The starting design is a nanobody directed at an Xcc1710-like domain-containing protein from a Pseudomonadota bacterium. The model finds no reliable way to seat it on the target. All structures and outcomes below are computed predictions, plausible but not checked by experiment.

Target sequence: MKLHEHIQRHMNLVSRYGPAGIEVNGMNHARPLILAPGFIHADWIAGPEQLTPESLAPLWPLDPRVVLVGATGVAVAGLKSLRSFLATRQVALEVMDLGAACRTYNVLAQEERQVVALLFPS

Starting design: DVQLVESGGGLVQPGGSLRLSCAASGDLGGVLSTGWYRQAPGKQRELVATIFDDGSTNYADSVKGRFTISRDNAKNTVYLQMNSLRPEDTAVYYCNALILLSENRMRMYWGQGTLVTVSS

A model of the two together, with the target as the first chain:
């Protein structure tokens, strides 16, 4: 226990990312995950090719205003369609490489902008 | 490594003002944000204000219009000007900084806190 860490509320932040995965709260995640300041869903989908409006069901209780998609080297097919779907729910979609998504997520999480990151290792 | 030291806390009457300082030292590479959080007894820590590397700021609704965050890059110091203080502002105030340690590593550093008490 860190004595200076008596603050009771933890905000999920990315501490490291790379080929082995994405580290949050001391735990490495080698599979795709949904990440929000107060929520982690690690057993989600197998890869970005399975990203569909139906796969986004875990997001709705989080009431997101912006969704970040972070994927390295893989174009997510149908992103225009997914962006249009999210727009009907007044949710912005931003797509970028994994590193950019992790850094952007950490910044937005501190602003309480109801951010959700969909992060795809590898 | 990075060290954050808060100062400026104390006892103040309602309606008064205090200015908190957070002095940063050490390996201050890529600072992504610096900010203030507070924790009142028996309550969860809450965001107060953040200043980002591009100069933009964010404030909790409860302090908007009363508190101002600012930065002096020459002194590696971030300030929280607290005006029109209320008893509900009583808390330990913590400075934090989000640091980009390398291309793929980020770490949040915290100060030890400074107590602000607003009481008649």
């Amino acid at each position: 226990m860190k004595l200076h860490e008596h603050i009771q509320r933890h905000m999920n932040l990315v501490s490291r990312y790379g080929p082995a995965g994405i580290e949050v709260n001391g735990m490495n995640h080698a599979r795709p995950l949904i990440l929000a300041p107060g929520f982690i869903h690690a057993d989600w989908i197998a890869g970005p090719e399975q990203l569909t409006p139906e796969s986004l069901a875990p997001l709705w209780p989080l009431d997101p205003r912006v969704v970040l998609v972070g994927a390295t080297g893989v174009a997510v097919a149908g992103l225009k369609s997914l962006r249009s779907f999210l727009a009907t729910r007044q949710v912005a979609l931003e797509v970028m490489d994994l590193g950019a998504a992790c850094r952007t997520y950490n910044v937005l999480a501190q602003e309480e902008r109801q951010v959700v990151a969909l992060l795809f290792p590898s | 490594d990075v060290q954050l030291v808060e100062s400026g806390g104390g006892l103040v009457q309602p309606g008064g003002s205090l200015r908190l300082s957070c002095a940063a030292s050490g390996d201050l590479g890529g600072v992504l944000s610096t900010g203030w959080y507070r924790q009142a007894p028996g309550k969860q820590r809450e965001l107060v204000a953040t200043i980002f590397d591009d100069g933009s700021t964010n404030y909790a609704d409860s302090v908007k219009g009363r508190f101002t965050i600012s930065r002096d890059n020459a002194k590696n110091t971030v300030y929280l000007q607290m005006n029109s203080l209320r008893p509900e502002d009583t808390a330990v105030y913590y400075c934090n900084a989000l640091i980009l340690l390398s291309e793929n590593r980020m770490r949040m550093y915290w100060g030890q806190g400074t107590l602000v008490t607003v009481s008649s």

Residues are numbered sequentially along each chain, without an antibody numbering scheme. Mutations are always in the binder, and each design is compared with the parent sequence, the best one up to that point.

## Design 1

F52I+N96L+M106N, spanning CDR2 and CDR3, gives a poorer predicted binder than the starting design. Neither has a dependable pose, so the loss cannot be traced to any contact.

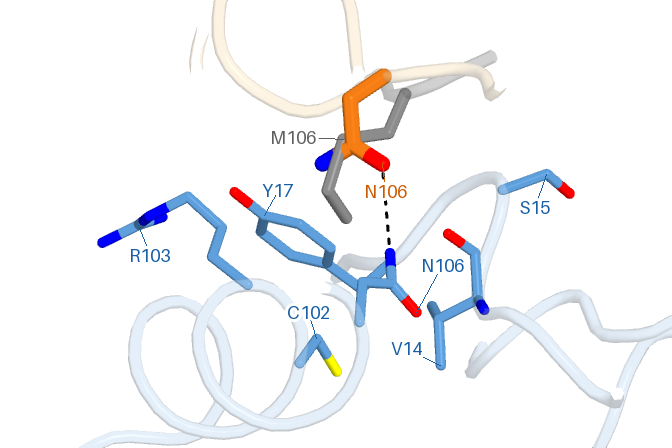
M106N near target V14, S15, Y17, C102, R103 and N106, with the old side chain gray, the new one orange and target residues blue. Each close-up shows one of several predicted models, with close polar atoms joined by dashes; some don't hold up in repeat predictions, and the text doesn't count them.

## Design 2

With L98R+E103Q+M106I in CDR3, predicted affinity decreases. The loop becomes more positive, but the placement remains uncertain and the three effects cannot be separated.

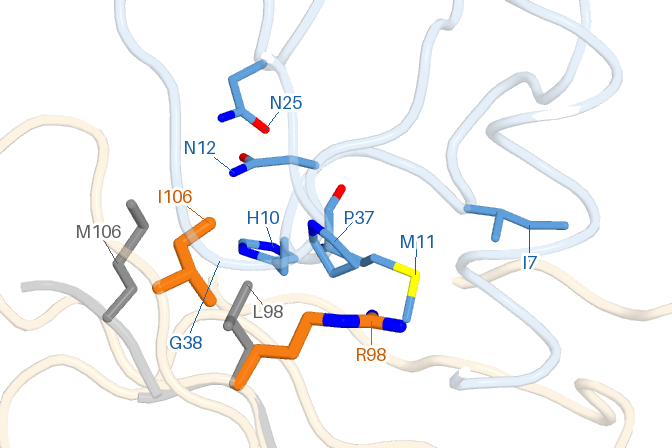
M106I and L98R, with the old binder laid onto the new pose, near target residues including I7, H10 and M11.

## Design 3

N104F is expected to hurt. An aromatic ring replaces a small amide in CDR3, and the nanobody still has no defined position.

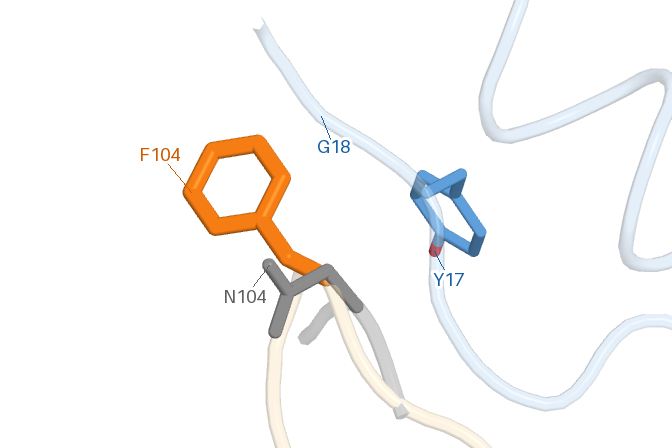
N104F beside target Y17 and G18.

## Design 4

The modelled interaction gets weaker with N104D. Aspartate keeps the shape of asparagine and adds a negative charge, but without a trustworthy pose the cause is unknown.

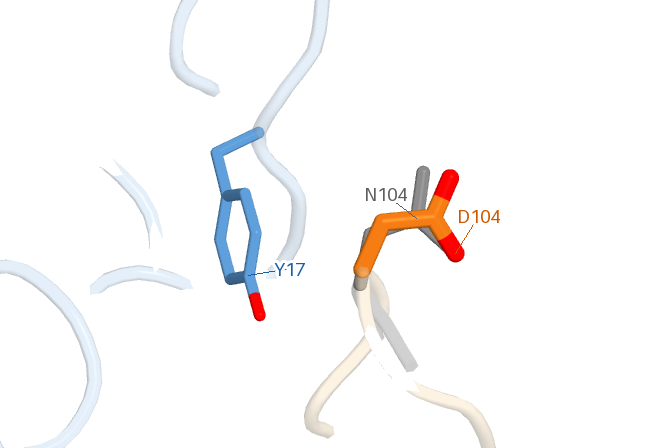
N104D beside target Y17.

## Design 5

S33E+F52Y+E103D, one mutation in each CDR, lowers predicted affinity. The binding mode is again unresolved, and the starting design remains the parent sequence.

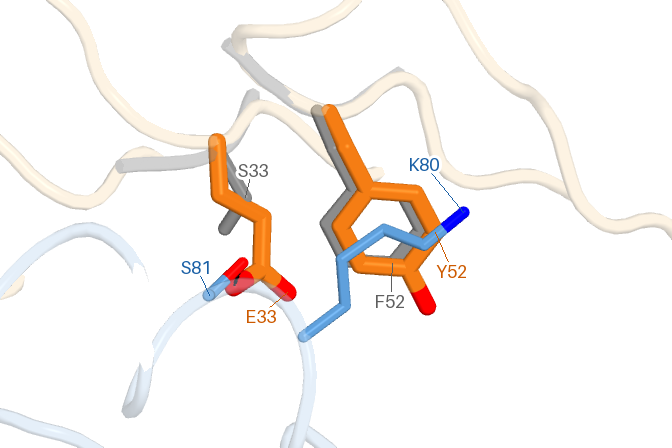
F52Y and S33E, with the old binder laid onto the new pose, near target K80 and S81.

## Design 6

S33T in CDR1 makes a better predicted binder and is carried forward. A credible pose now emerges, with T33 resting on V107 and hydrogen bonding to Q110, both on a target helix. Threonine keeps the hydroxyl of serine and adds a methyl group, which plausibly suits these adjacent nonpolar and polar partners.

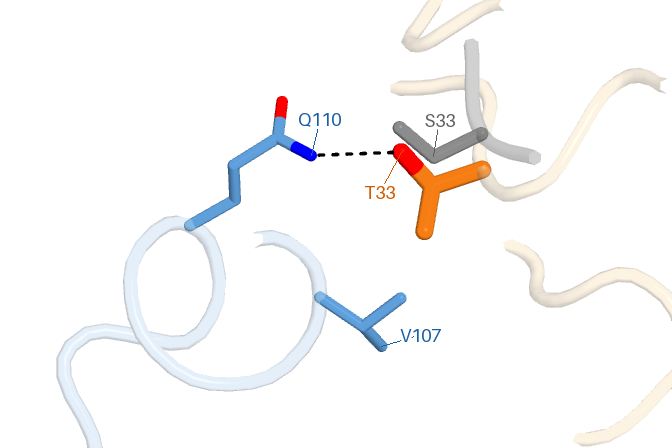
S33T with target V107 and Q110.

## Design 7

Predicted affinity decreases sharply with L98K. In the parent sequence, this CDR3 leucine lies against target N106 and V107, whereas with lysine the model can no longer place the binder reliably. Burying a charge against this uncharged part of the helix is probably costly.

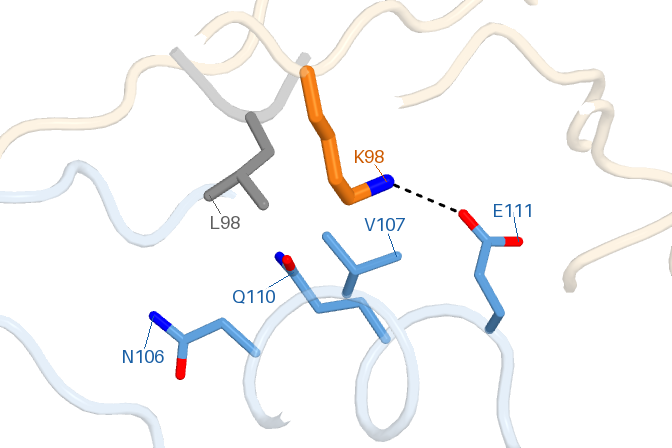
L98K near target N106, V107, Q110 and E111.

## Design 8

R105T in CDR3 weakens the modelled interaction. The binder's arginine lies against R16 on a target strand, while threonine only grazes S15 and R16. The longer side chain seems to supply useful contact despite the matching charges.

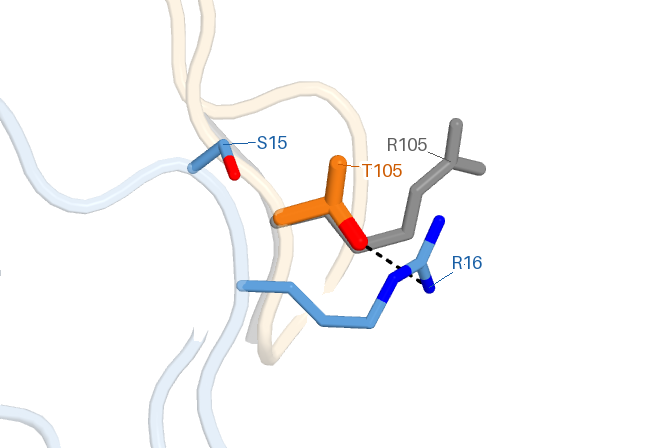
R105T with target S15 and R16.

## Design 9

N58H in CDR2 is expected to help and joins the parent sequence. Asparagine hardly reaches target E111, but the larger histidine ring settles against it. Binder L32, T33 and Y37 also gain contact with target V107, Q110 and M11, respectively, so the benefit may come from a wider adjustment of the fit.

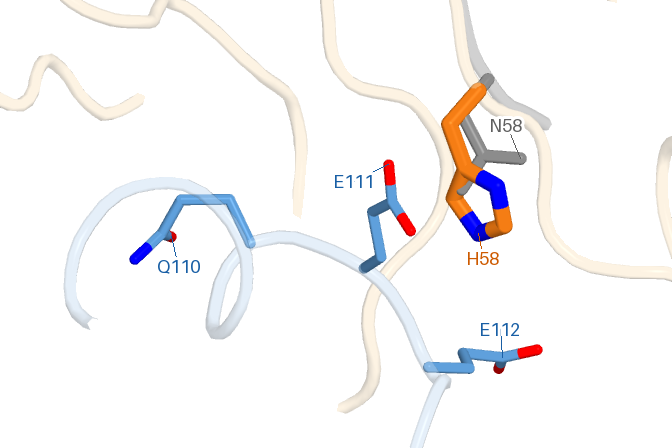
N58H near target Q110, E111 and E112.

## Design 10

Predicted affinity increases with F52R in CDR2, which is retained. Phenylalanine covers target V107 and E111. Arginine keeps the V107 contact and forms a salt bridge with E111, which apparently outweighs its proximity to the target's positive R113.

Nearby, binder T33 gains a hydrogen bond to Q110, T50 meets E111, and Y37 switches its hydrogen bond from the Q110 side chain to its backbone. The L32–V107 and Y37–M11 contacts disappear.

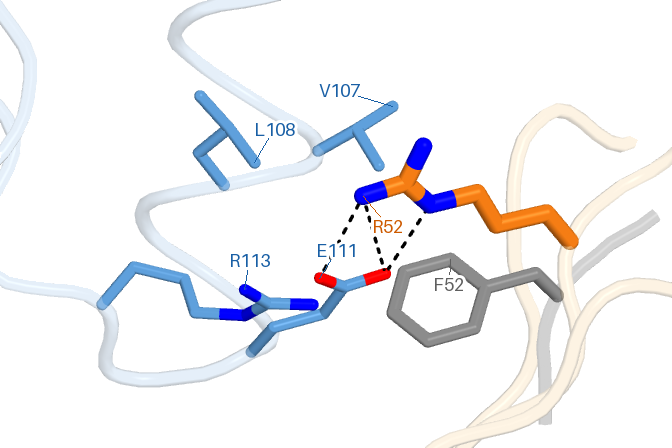
F52R among target V107, L108, E111 and R113.

## Design 11

N96S in CDR3 leaves predicted affinity essentially unchanged and is not adopted. Both residues hydrogen bond to target Q110, suggesting that either small polar group serves. A new backbone hydrogen bond from binder L47 to target E112 and a contact from H58 to target R113 bring no net gain.

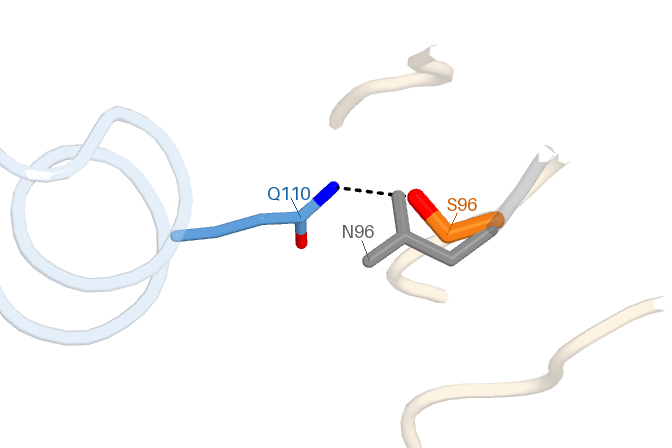
N96S with target Q110.

## Design 12

The modelled interaction gets stronger with R105E+M106F+M108L in CDR3, and all three mutations are kept. E105 still lies along target R16 but removes the pairing of two positive charges. F106, like methionine, contacts target V14, Y17, C102 and R103 and shares a backbone hydrogen bond with S15. It adds packing on S15 and gives up N106. L108 preserves the contacts with target L13 and Q110.

Elsewhere, the L47–E112 and H58–R113 contacts form, and the T33–Q110 hydrogen bond is lost. Charge relief and a rigid ring between strand and helix are both plausible benefits, but no mutation can be credited individually.

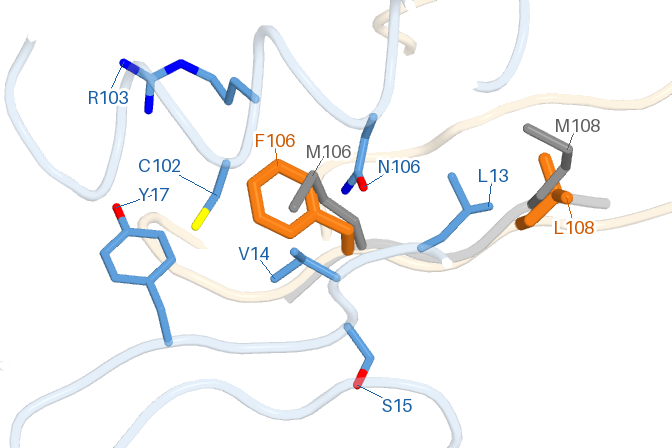
M106F and M108L among target L13, V14, S15, Y17, C102, R103 and N106.

## Design 13

R52W yields a much poorer predicted binder. Tryptophan touches target V107 and E111 and hydrogen bonds to the latter, as binder T50 now does, but the salt bridge and the H58–R113 contact are gone. Together with F52R, this suggests that a positive charge suits E111 better than an aromatic ring does.

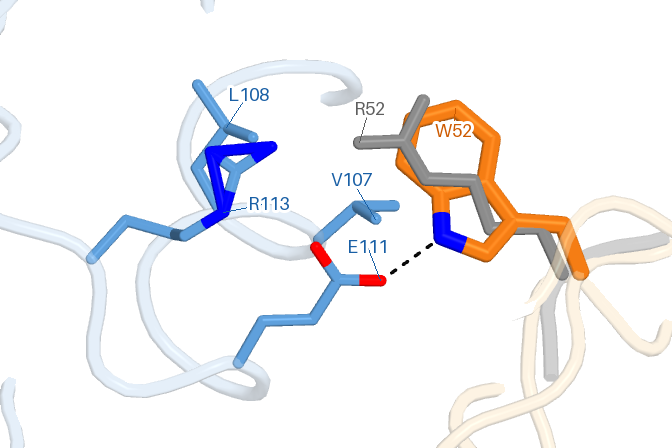
R52W among target V107, L108, E111 and R113.

## Design 14

L32V in CDR1 is expected to make little difference and is not kept. Both side chains rest on target R103. Binder D53 gains a salt bridge with R103, perhaps offsetting lost contacts from H58, L98 and F106 to target R113, V107 and V14, respectively.

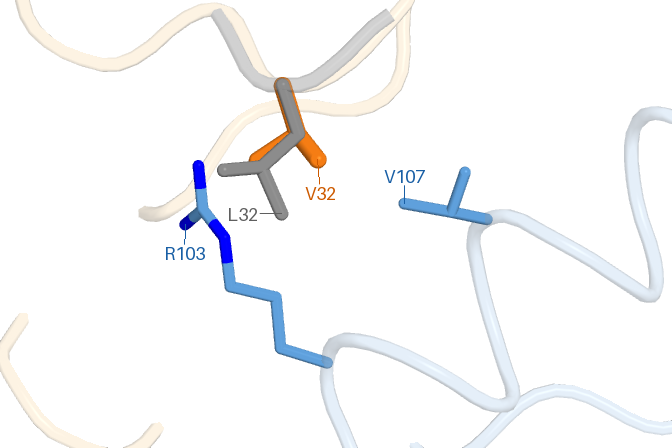
L32V near target R103 and V107.

## Design 15

With G35R in CDR1, the modelled interaction becomes far weaker. Glycine has no lasting target contact, while arginine presses on Q110 and hydrogen bonds to its backbone. However, framework Y37 loses its own bond to that backbone, and L47 loses its contacts with target E111 and E112. The long side chain probably crowds out its neighbours.

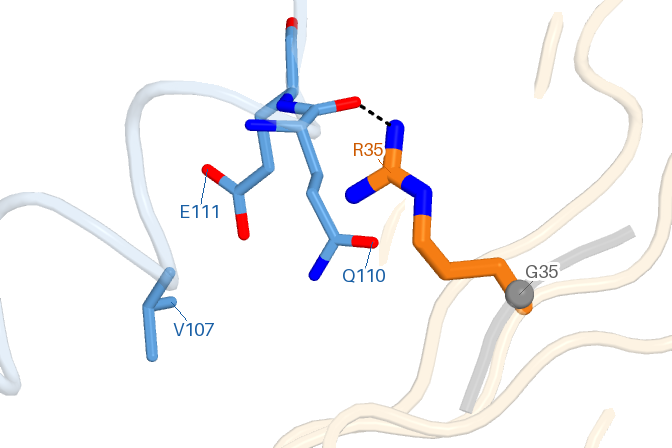
G35R near target V107, Q110 and E111.

## Design 16

T50Y in CDR2 is expected to hurt considerably. Tyrosine keeps threonine's contact with target E111 and adds a hydrogen bond, but binder H58 no longer lies against E111 or R113. The ring may be too bulky here, although the contacts alone do not account for so large a loss.

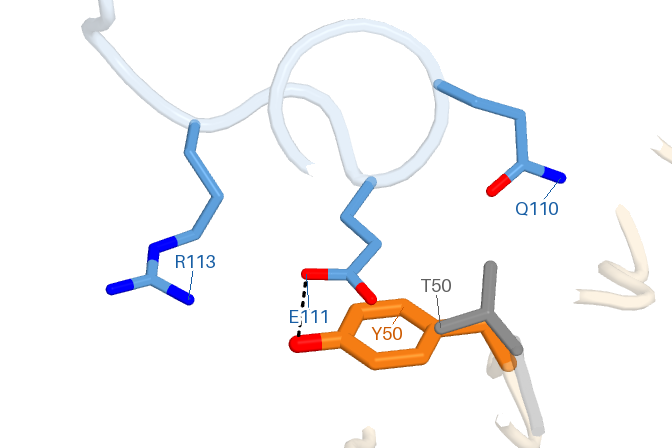
T50Y near target Q110, E111 and R113.

## Design 17

H58S leaves predicted affinity about level, so the parent sequence stands. Histidine touches target E111 and R113 and hydrogen bonds to the E111 backbone, whereas serine makes no persistent contact. The L47–E112 bond and F106 packing on S15 also go. In possible compensation, binder T33 and Y37 gain hydrogen bonds to Q110, and Y94 reaches target I7. The H58 contacts thus appear dispensable in this background.

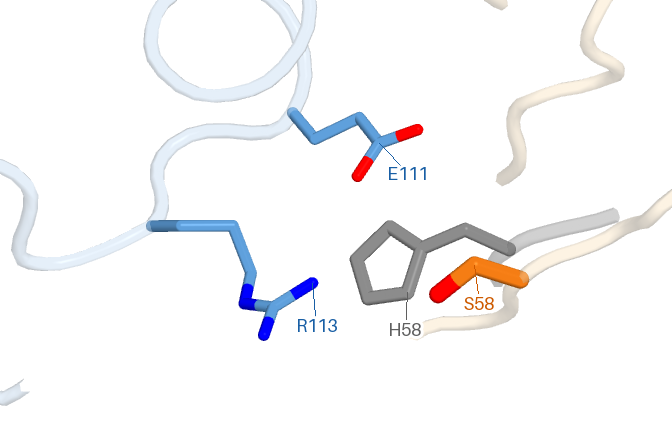
H58S near target E111 and R113.

## The resulting design and the target's preferences

Design 12 is the best overall, carrying S33T+F52R+N58H+R105E+M106F+M108L. It is a far better predicted binder than the starting design, and its interface is modelled with confidence.

Final sequence: DVQLVESGGGLVQPGGSLRLSCAASGDLGGVLTTGWYRQAPGKQRELVATIRDDGSTHYADSVKGRFTISRDNAKNTVYLQMNSLRPEDTAVYYCNALILLSENEFRLYWGQGTLVTVSS

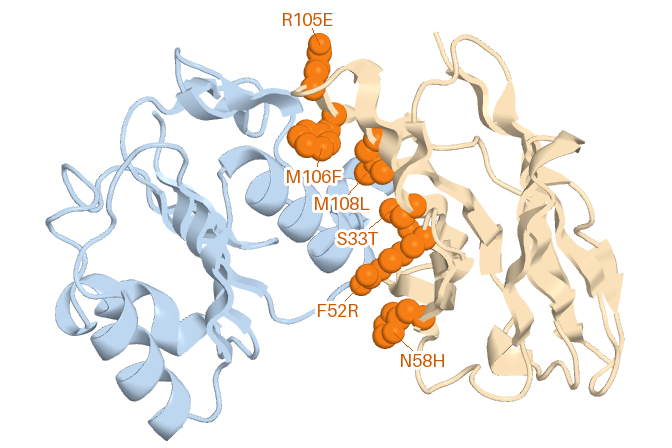
The whole final complex, with the target pale blue, the binder pale orange and side chains that differ from the start as orange spheres.

The predictions favor a binder that engages both the target's C102–E111 helix and its S15–G18 strand. On the helix, they favor threonine at binder position 33 beside Q110, leucine at 98 against N106 and V107, and arginine at 52 to pair with E111. Position 96 accepts asparagine or serine as a partner for Q110, and position 32 accepts leucine or valine against R103. Histidine at 58 outperforms asparagine, though serine later does about as well.

Along the strand, binder E103 and N104 hydrogen bond to Y17, and F106 to S15, largely through backbone atoms. The favored combination, tested only as a set, is a long acidic residue at 105 beside R16, phenylalanine at 106 between strand and helix, and leucine at 108 against L13 and Q110. Framework Y37, Q39, R45 and L47 extend the interface to target I7, Q8 and Q110–E112, but their importance is untested.

The predictions argue against lysine at 98, an aromatic ring in place of arginine at 52, a short side chain such as threonine at 105, and bulky residues at 35 or 50. Around target Q110 and E111, a new hydrogen bond does not appear to pay for crowding the interface or losing the salt bridge.